Modelled contacts and predicted affinity of a nanobody against nickel superoxide dismutase

Target, nickel superoxide dismutase from Desulfoluna (possibly one domain of it): MKRSFFGLFLAWAVLLSTPTAALAHCEIPCGIYNDEMRFEMILEHIKTIEKSMNAINDLSLADKGNTNQVVRWVSNKERHAEEIQEIATQYFLAQRVKIPKGTKGMKDYVESLKYIHQLVVFAMKAKQSTDIKHVKALQETTEAYRALYRKMTGH

Starting nanobody: QVQLVESGGSLVQPGGSLRLSCAASGRTDSINVMGWFRQAPGKEREFVAAINVNSDKTNYADSAKGRFTLSRDNTKNTVYLQMNSLKPDDTAVYYCAARVNIYGGVRLEDFDYWGQGTQVTVSS

Predicted starting complex, target first:
Amino acid sequence: MKRSFFGLFLAWAVLLSTPTAALAHCEIPCGIYNDEMRFEMILEHIKTIEKSMNAINDLSLADKGNTNQVVRWVSNKERHAEEIQEIATQYFLAQRVKIPKGTKGMKDYVESLKYIHQLVVFAMKAKQSTDIKHVKALQETTEAYRALYRKMTGH
Amino acid sequence: QVQLVESGGSLVQPGGSLRLSCAASGRTDSINVMGWFRQAPGKEREFVAAINVNSDKTNYADSAKGRFTLSRDNTKNTVYLQMNSLKPDDTAVYYCAARVNIYGGVRLEDFDYWGQGTQVTVSS
Repeated sequence: MKRSFFGLFLAWAVLLSTPTAALAHCEIPCGIYNDEMRFEMILEHIKTIEKSMNAINDLSLADKGNTNQVVRWVSNKERHAEEIQEIATQYFLAQRVKIPKGTKGMKDYVESLKYIHQLVVFAMKAKQSTDIKHVKALQETTEAYRALYRKMTGH
Repeated sequence: QVQLVESGGSLVQPGGSLRLSCAASGRTDSINVMGWFRQAPGKEREFVAAINVNSDKTNYADSAKGRFTLSRDNTKNTVYLQMNSLKPDDTAVYYCAARVNIYGGVRLEDFDYWGQGTQVTVSS
């Protein structure tokens, strides 16, 4: 009777293969889901920018240059930085940040404009450089704006 | 557009240590790689070490590995070459070099700007 090891192995395989909980789509209003999806897209673009910067910086010290591979990583980095700028301007600035009718909400409105401008500027700096500090600036600004946005729309 | 000034070259005994400095000035925001080359009497100029100024990652020639350490001051446009366990074979003029192009390698021809050199002599 040596069946216990086989059962434990199968239980582990099932636990490791559990699907991502995608049911949030069905239970959350579409507007809130679209906003959160845009923040997740920004964070994914930042991860891709970081990966690109690391690859470029590593290649810069090879014995020989590798122009084709570096150009591919530079293009990838700049494309993803431009996507952050597109989300910040075309989605948030143009569509989600509302001009207050009076003084109520003016402080949060101005703070939102500050974070959106910072996203655009830090993304521009990430296009111009492979210095990893720009990734940190983008991450921190994204998280700060996400926190403000949640406060403004759901708190 | 970029100027490089080396310092720290001197006479030392075998087994001794020496720290070279290279200060960059001018359009230093264009620099992606800084490094050190050396030229012994009657020999070709050869690569010693390089650092990527965006990541602080380094590459060392085989002759330098384990004995030399290249570092950078985060607040200055200055790189340092710490040379330990010096041997007579390390006697050379040491040149600081800078590369603007991120696409290049660490060959002599990949570097755009050069210092005037500093003499290191290892002798009993």

The target is an enzyme that uses nickel to dispose of superoxide. Both structures and outcomes here are computed, not measured: a model's predictions, rather than a binding experiment, decide how each mutant ranks. Residues are numbered sequentially along each chain as shown, not by an antibody scheme.

The site on the target combines a helical stretch from Asn54 to Leu61, the loop from Ala62 to Gly65, a second helical face bearing Thr67, Val70, Val71 and Val74, and a short segment from Thr130 to Ile132. It offers exposed hydrophobic side chains, chiefly Leu61, Ile56 and the valines, beside polar groups and the acidic residues Asp58 and Asp63. In the starting model, the nanobody's CDR2 covers Asn57, Asp58, Leu61 and Thr130, while CDR3 reaches Ser60, the 62 to 65 loop and the valine face. Val33 of CDR1 also rests against Leu61. Each mutant below is built on the parent sequence, meaning the best design up to that point.

Mutant 1. This mutant carries valine in place of Ile51 in CDR2 and serine in place of Gly104 in CDR3. Predicted affinity decreases greatly, and the parent sequence stays as it was. In the parent, Ile51 makes only slight contact with target Leu61, and Gly104 lies lightly against Leu59, Ser60 and Gly65. The mutant's binding arrangement is not predicted with confidence, so its new contacts cannot be read. Serine is bulkier than glycine, which may matter beside Gly65, but the pair does not show which replacement is responsible.

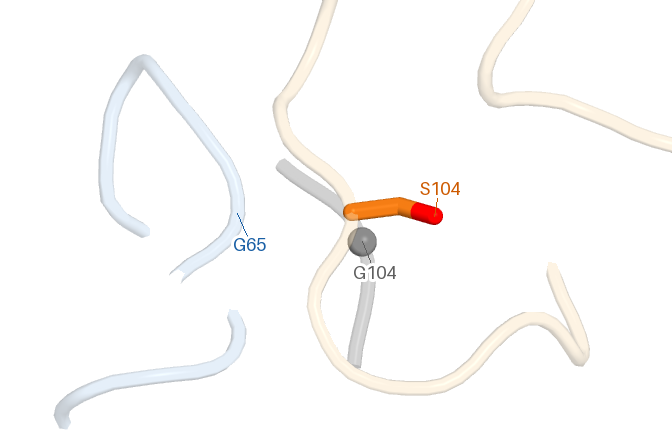
Close-up of serine in place of binder Gly104, laid onto the earlier design's pose, with target Gly65; the old side chain is gray, the new one orange and the target blue. The close-ups each come from a single predicted structure, whose polar contacts are dashed; the text follows the consensus of the predictions, so the two can differ.

Mutant 2. Here arginine stands in place of Asn52, in CDR2. The mutant underperforms the parent sequence by a wide margin in silico and is not carried forward. Asn52 sits against target Asn57 and Leu61 and hydrogen-bonds to Ser60. With arginine, the model commits to no particular docked position. A likely reason is that a long, charged side chain is a poor substitute for a compact, neutral one next to Leu61.

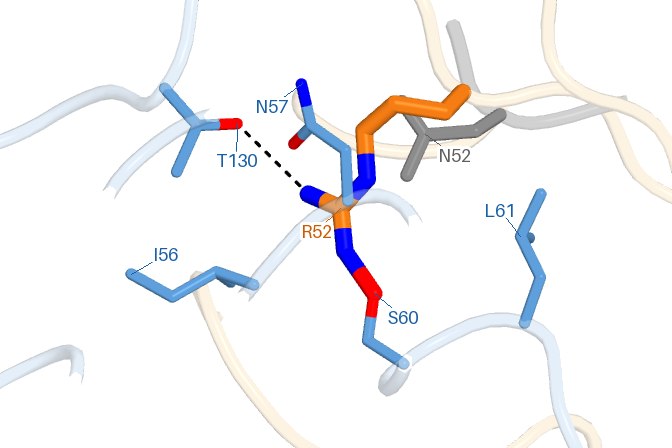
Close-up of arginine in place of binder Asn52, with target Ile56, Asn57, Ser60, Leu61 and Thr130.

Mutant 3. Two CDR2 replacements come together: lysine in place of Ser55 and leucine in place of Lys57. Predicted affinity falls sharply, leaving the parent sequence unchanged. Ser55 contacts target Asn57, whereas Lys57 lies against Asp58 and forms a salt bridge with it. No reliable docked model emerges for the mutant. Leucine cannot pair with the negative charge of Asp58, which is a plausible cost, although lysine at 55 could equally be at fault.

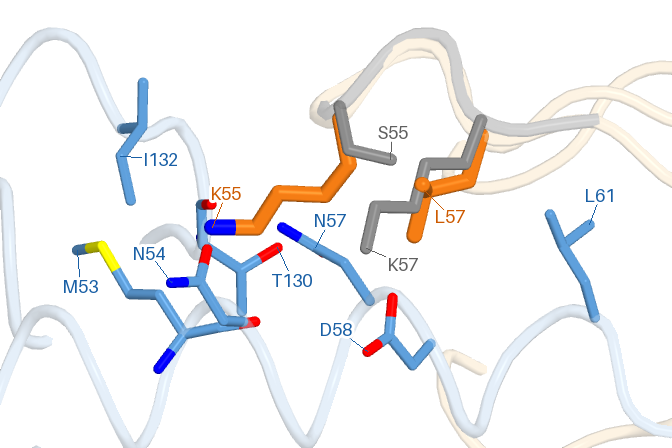
Close-up of leucine in place of binder Lys57 and lysine in place of Ser55, laid onto the earlier design's pose, with target Met53, Asn54, Asn57, Asp58, Leu61, Thr130 and Ile132.

Mutant 4. Methionine takes the place of Ile51 in CDR2, and asparagine the place of Arg99 in CDR3. The result is far below the parent sequence in predicted affinity, and neither replacement is kept. Ile51 again offers only a light touch on Leu61, while the side chain of Arg99 hydrogen-bonds to the backbone of target Ser60. The mutant's pose is too uncertain to compare. Asparagine is shorter than arginine and may fail to reach Ser60, but the contribution of methionine cannot be separated.

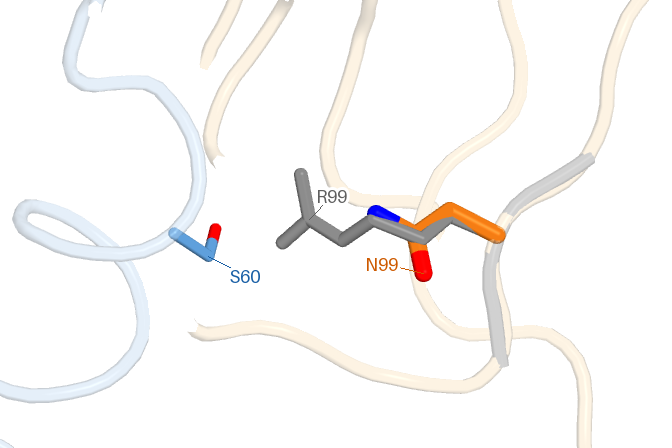
Close-up of asparagine in place of binder Arg99, laid onto the earlier design's pose, with target Ser60.

Mutant 5. Histidine replaces both Val33, in CDR1, and Ser55, in CDR2. In silico the double mutant underperforms heavily, so the parent sequence stands. Val33 presses against target Leu61, and Ser55 against Asn57; after the replacements, the model has no trusted placement for the nanobody. Exchanging a hydrophobic valine for a more polar histidine beside Leu61 probably hurts, yet the histidine at 55 was changed at the same time and may share the blame.

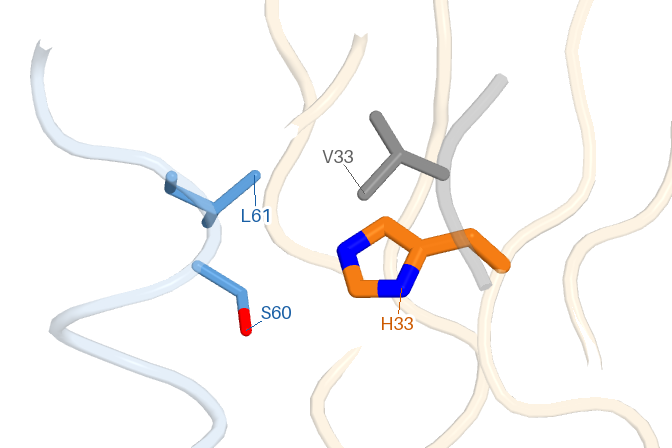
Close-up of histidine in place of binder Val33, with target Ser60 and Leu61.

Mutant 6. Glutamate is introduced in place of Val106, in CDR3. Predicted affinity drops by a large amount, and the parent sequence is retained. Val106 packs against target Leu61 and Asp63, and its backbone hydrogen-bonds with the backbones of Ala62 and Asp63. Glu106 keeps only a faint contact with Leu61. Contacts made by Asn59 with Leu61, Tyr103 with Thr67 and Arg107 with Lys64 disappear as well. The likely reason is charge: glutamate brings a negative group close to the negative Asp63.

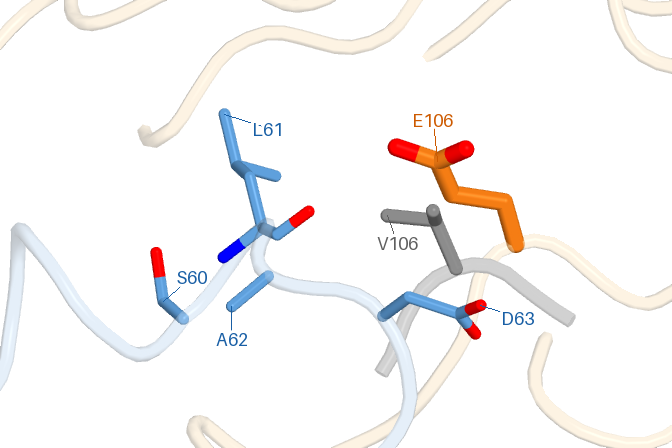
Close-up of glutamate in place of binder Val106, with target Ser60, Leu61, Ala62 and Asp63.

Mutant 7. Serine is placed at CDR3 position 101 in place of Asn101. The mutant outperforms the parent sequence in silico, and Ser101 is carried forward. Neither asparagine nor serine makes a steady contact with the target, so the modelled interface gives no explanation for the gain. An indirect effect on the loop is possible, but nothing here demonstrates it.

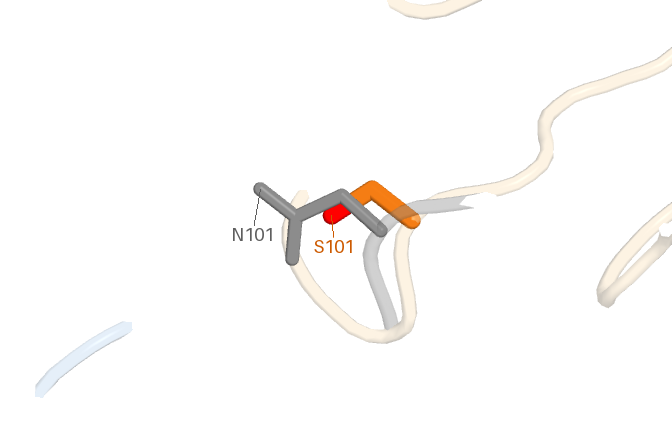
Close-up of serine in place of binder Asn101; no target residue is close enough to be drawn.

Mutant 8. Proline replaces Asn52 in CDR2, together with lysine in place of Arg107 in CDR3. Predicted affinity is much lower than that of the parent sequence, which remains in use. Asn52 contacts target Asn57 and Leu61 and hydrogen-bonds to Ser60; Arg107 packs on Lys64 and, in this parent, also forms a salt bridge with Asp63. The docked position becomes uncertain in the mutant. Proline's side chain cannot form the hydrogen bond that asparagine makes, whereas lysine at least preserves the positive charge. That points towards position 52 without proving it.

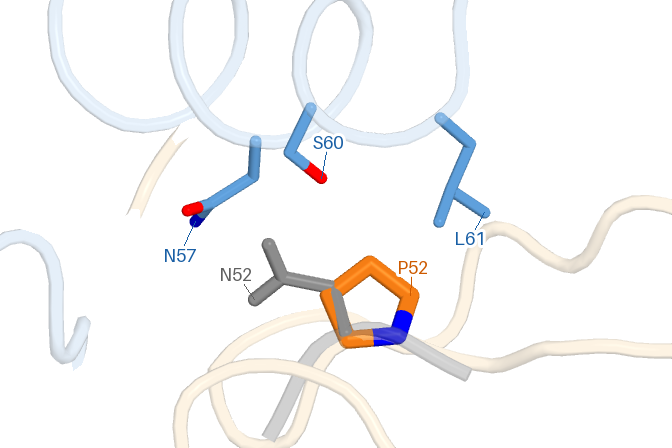
Close-up of proline in place of binder Asn52, with target Asn57, Ser60 and Leu61.

Mutant 9. The CDR3 replacement here is proline in place of Gly104. It underperforms the parent sequence in silico, clearly though not drastically, and is dropped. Gly104 only grazes target Leu59, Ser60 and Gly65, while Pro104 packs against Leu59, Ser60 and Val70. Asn59, Arg99 and Ile102 gain contacts too, but Val106 loses its backbone hydrogen bond with Ala62. Added contact therefore does not bring a better prediction; the stiffness of proline may disturb the loop at a cost that outweighs it.

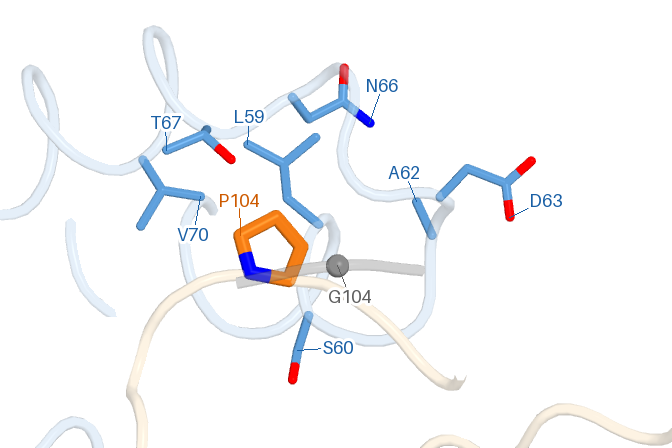
Close-up of proline in place of binder Gly104, with target Leu59, Ser60, Ala62, Asp63, Asn66, Thr67 and Val70.

Mutant 10. Lysine is substituted in place of Arg99, in CDR3. Predicted affinity increases, and Lys99 joins Ser101 in the parent sequence. Both side chains hydrogen-bond to the backbone of target Ser60, so the main interaction is preserved. This similarity is consistent with lysine being tolerated, but the listed contacts do not reveal why it ranks higher.

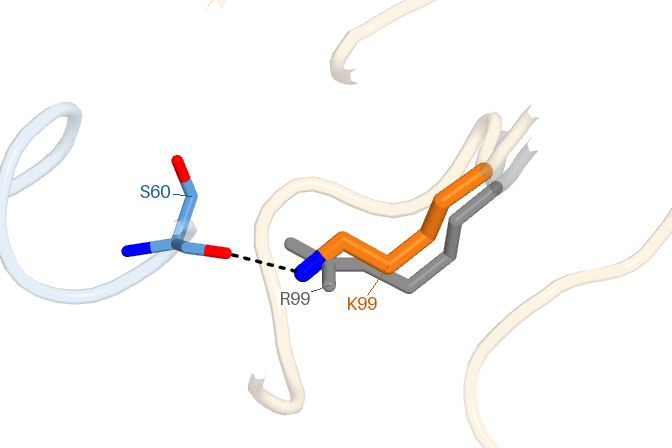
Close-up of lysine in place of binder Arg99, with target Ser60.

Mutant 11. Threonine replaces Ser55 in CDR2 and also Tyr103 in CDR3. The double mutant falls far short of the parent sequence in silico, and neither change is retained. Thr55 still packs on target Asn57, just as serine does. Tyr103 lies against Thr67, Val70 and Val71; Thr103 keeps the first two and loses Val71. The smaller, non-aromatic side chain at 103 is the more apparent weakness, though the paired design leaves this as an inference.

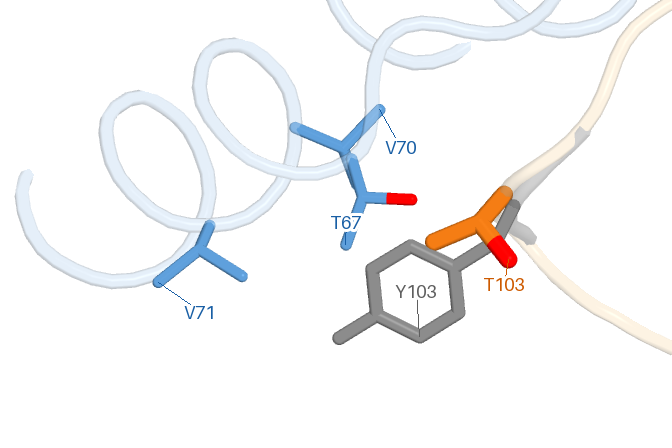
Close-up of threonine in place of binder Tyr103, with target Thr67, Val70 and Val71.

Mutant 12. Tyrosine in place of Ser55 is combined with arginine in place of Lys57, both in CDR2. This pair outperforms the parent sequence in silico, and both replacements are carried forward. Ser55 touches only target Asn57. Tyr55 packs against Asn54, Asn57, Asp58, Leu61 and Ile132, and its side chain hydrogen-bonds to Asp58 and to the backbones of Asn57 and Asp58. Arg57, by contrast, gives up the salt bridge of Lys57 with Asp58 and makes only marginal contacts. Val33 and Tyr103 each lose a contact as well. The large aromatic, polar-tipped tyrosine probably drives the gain, although this mutant alone does not isolate it.

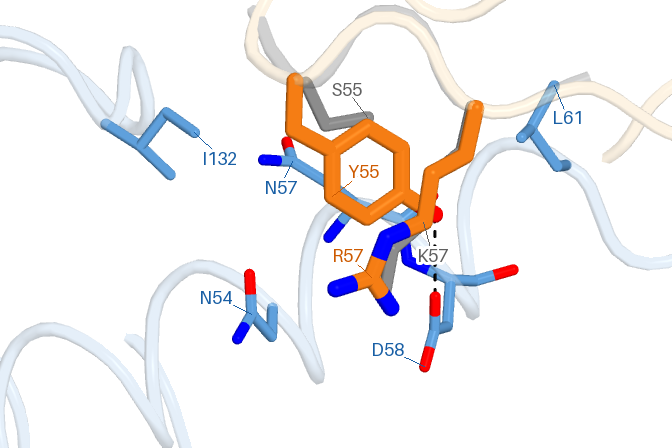
Close-up of tyrosine in place of binder Ser55 and arginine in place of Lys57, with target Asn54, Asn57, Asp58, Leu61 and Ile132.

Mutant 13. Threonine takes the place of the binder's Asn54 in CDR2, and alanine that of Gly104 in CDR3. Predicted affinity decreases severely; the parent sequence is kept. The binder's Asn54 hydrogen-bonds to target Thr130, packs on Thr130 and Asp131, and shares a backbone hydrogen bond with Ile132. Gly104 makes its usual light contacts. No dependable pose is available for the mutant. Losing asparagine's polar amide is one possible cause, and adding bulk at 104 is another.

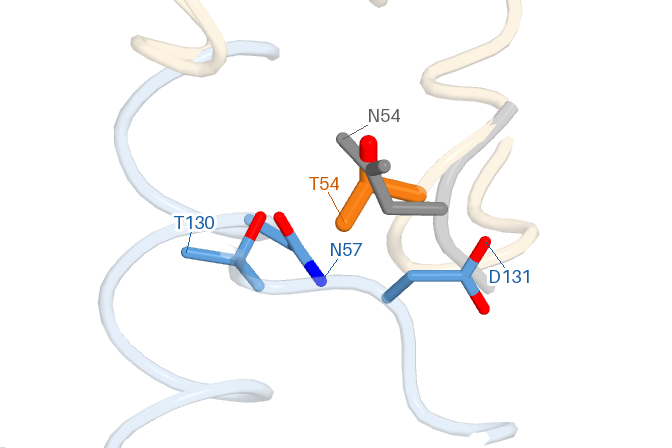
Close-up of threonine in place of binder Asn54, laid onto the earlier design's pose, with target Asn57, Thr130 and Asp131.

Mutant 14. Asparagine is installed in place of Ala50, at the start of CDR2. The mutant ranks far below the parent sequence in predicted affinity and is set aside. Alanine and asparagine both make only a slight contact with target Leu61, and Tyr103 even gains packing on Val71. The contacts therefore do not account for the size of the loss; placing a larger, polar side chain near a hydrophobic leucine is a tentative explanation.

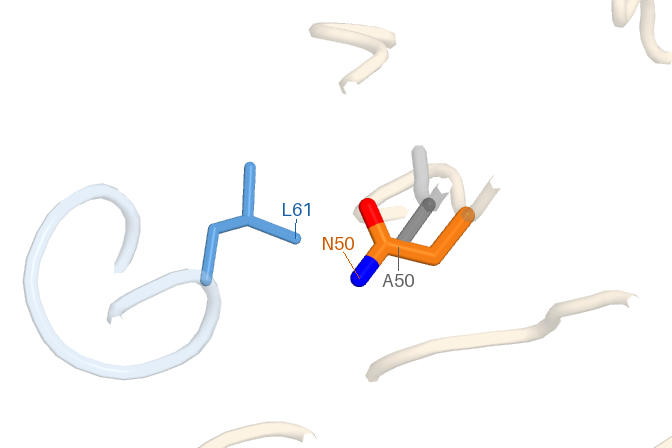
Close-up of asparagine in place of binder Ala50, with target Leu61.

Mutant 15. Valine replaces Tyr55 in CDR2, with Arg57 left in place. Predicted affinity decreases plainly, and Tyr55 stays. Valine packs only on target Asn57, losing tyrosine's other packing and all its hydrogen bonds. Arg57 gains packing on Asp58 and Tyr103 on Val71, but these do not compensate. Valine is smaller and cannot hydrogen-bond through its side chain, which fits the loss and supports a favorable role for Tyr55 itself.

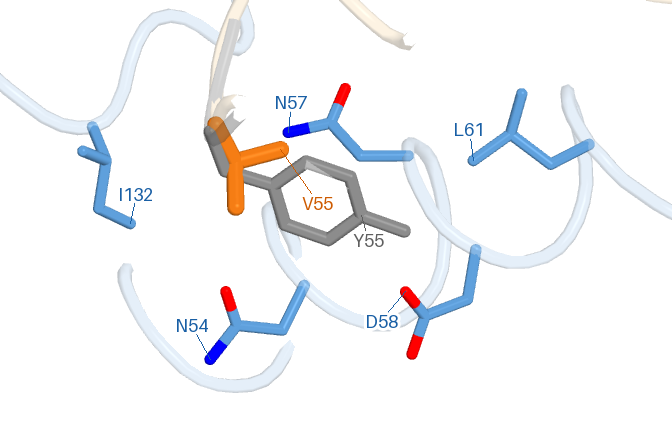
Close-up of valine in place of binder Tyr55, with target Asn54, Asn57, Asp58, Leu61 and Ile132.

The best design overall is therefore mutant 12, which carries Tyr55, Arg57, Lys99 and Ser101. Its predicted affinity is far higher than that of the starting nanobody, and its modelled interface is confident.

Final nanobody: QVQLVESGGSLVQPGGSLRLSCAASGRTDSINVMGWFRQAPGKEREFVAAINVNYDRTNYADSAKGRFTLSRDNTKNTVYLQMNSLKPDDTAVYYCAAKVSIYGGVRLEDFDYWGQGTQVTVSS

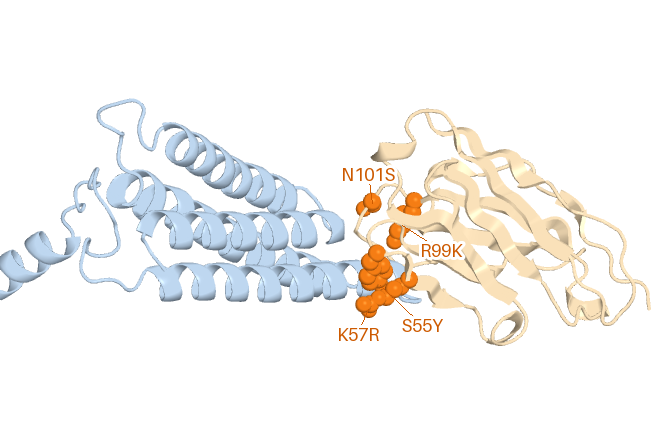
The whole final complex, with the target in pale blue, the binder in pale orange and the side chains that differ from the start as orange spheres.

What this target wants from a binder

The predictions favor a CDR2 that spans the target's Asn54 to Leu61 helix and its Thr130 to Ile132 segment. Position 55 has the clearest lesson: a large aromatic side chain that can also hydrogen-bond is preferred, and valine falls short there. Position 52 favors a compact, neutral, polar residue such as asparagine; arginine alone is strongly disfavored, and proline fares badly alongside another change. Asparagine at 54 makes several contacts, but its replacement was tested only in a pair. At 57, arginine is acceptable beside Tyr55, so a salt bridge with Asp58 is not essential in that setting.

In CDR3, position 99 favors a long, positively charged side chain that reaches the backbone of Ser60, with lysine ahead of arginine. Position 106 favors a small hydrophobic residue, and an acidic one near Asp63 is best avoided. Glycine is the safest choice at 104: proline alone is worse, while serine and alanine appear only in losing pairs. An aromatic residue at 103 suits the valine face, though the evidence against threonine is shared with a second change. Serine at 101 helps for reasons the contacts do not show.

Around Leu61, the predictions favor keeping Ala50 small, and Val33 and Ile51 hydrophobic and unchanged, with less certainty for the latter two because they were altered only in pairs. Asn59 and Ile102 also contact the target, but were never varied, so their side-chain requirements remain open. More contact is not by itself a reliable guide, as proline at 104 shows.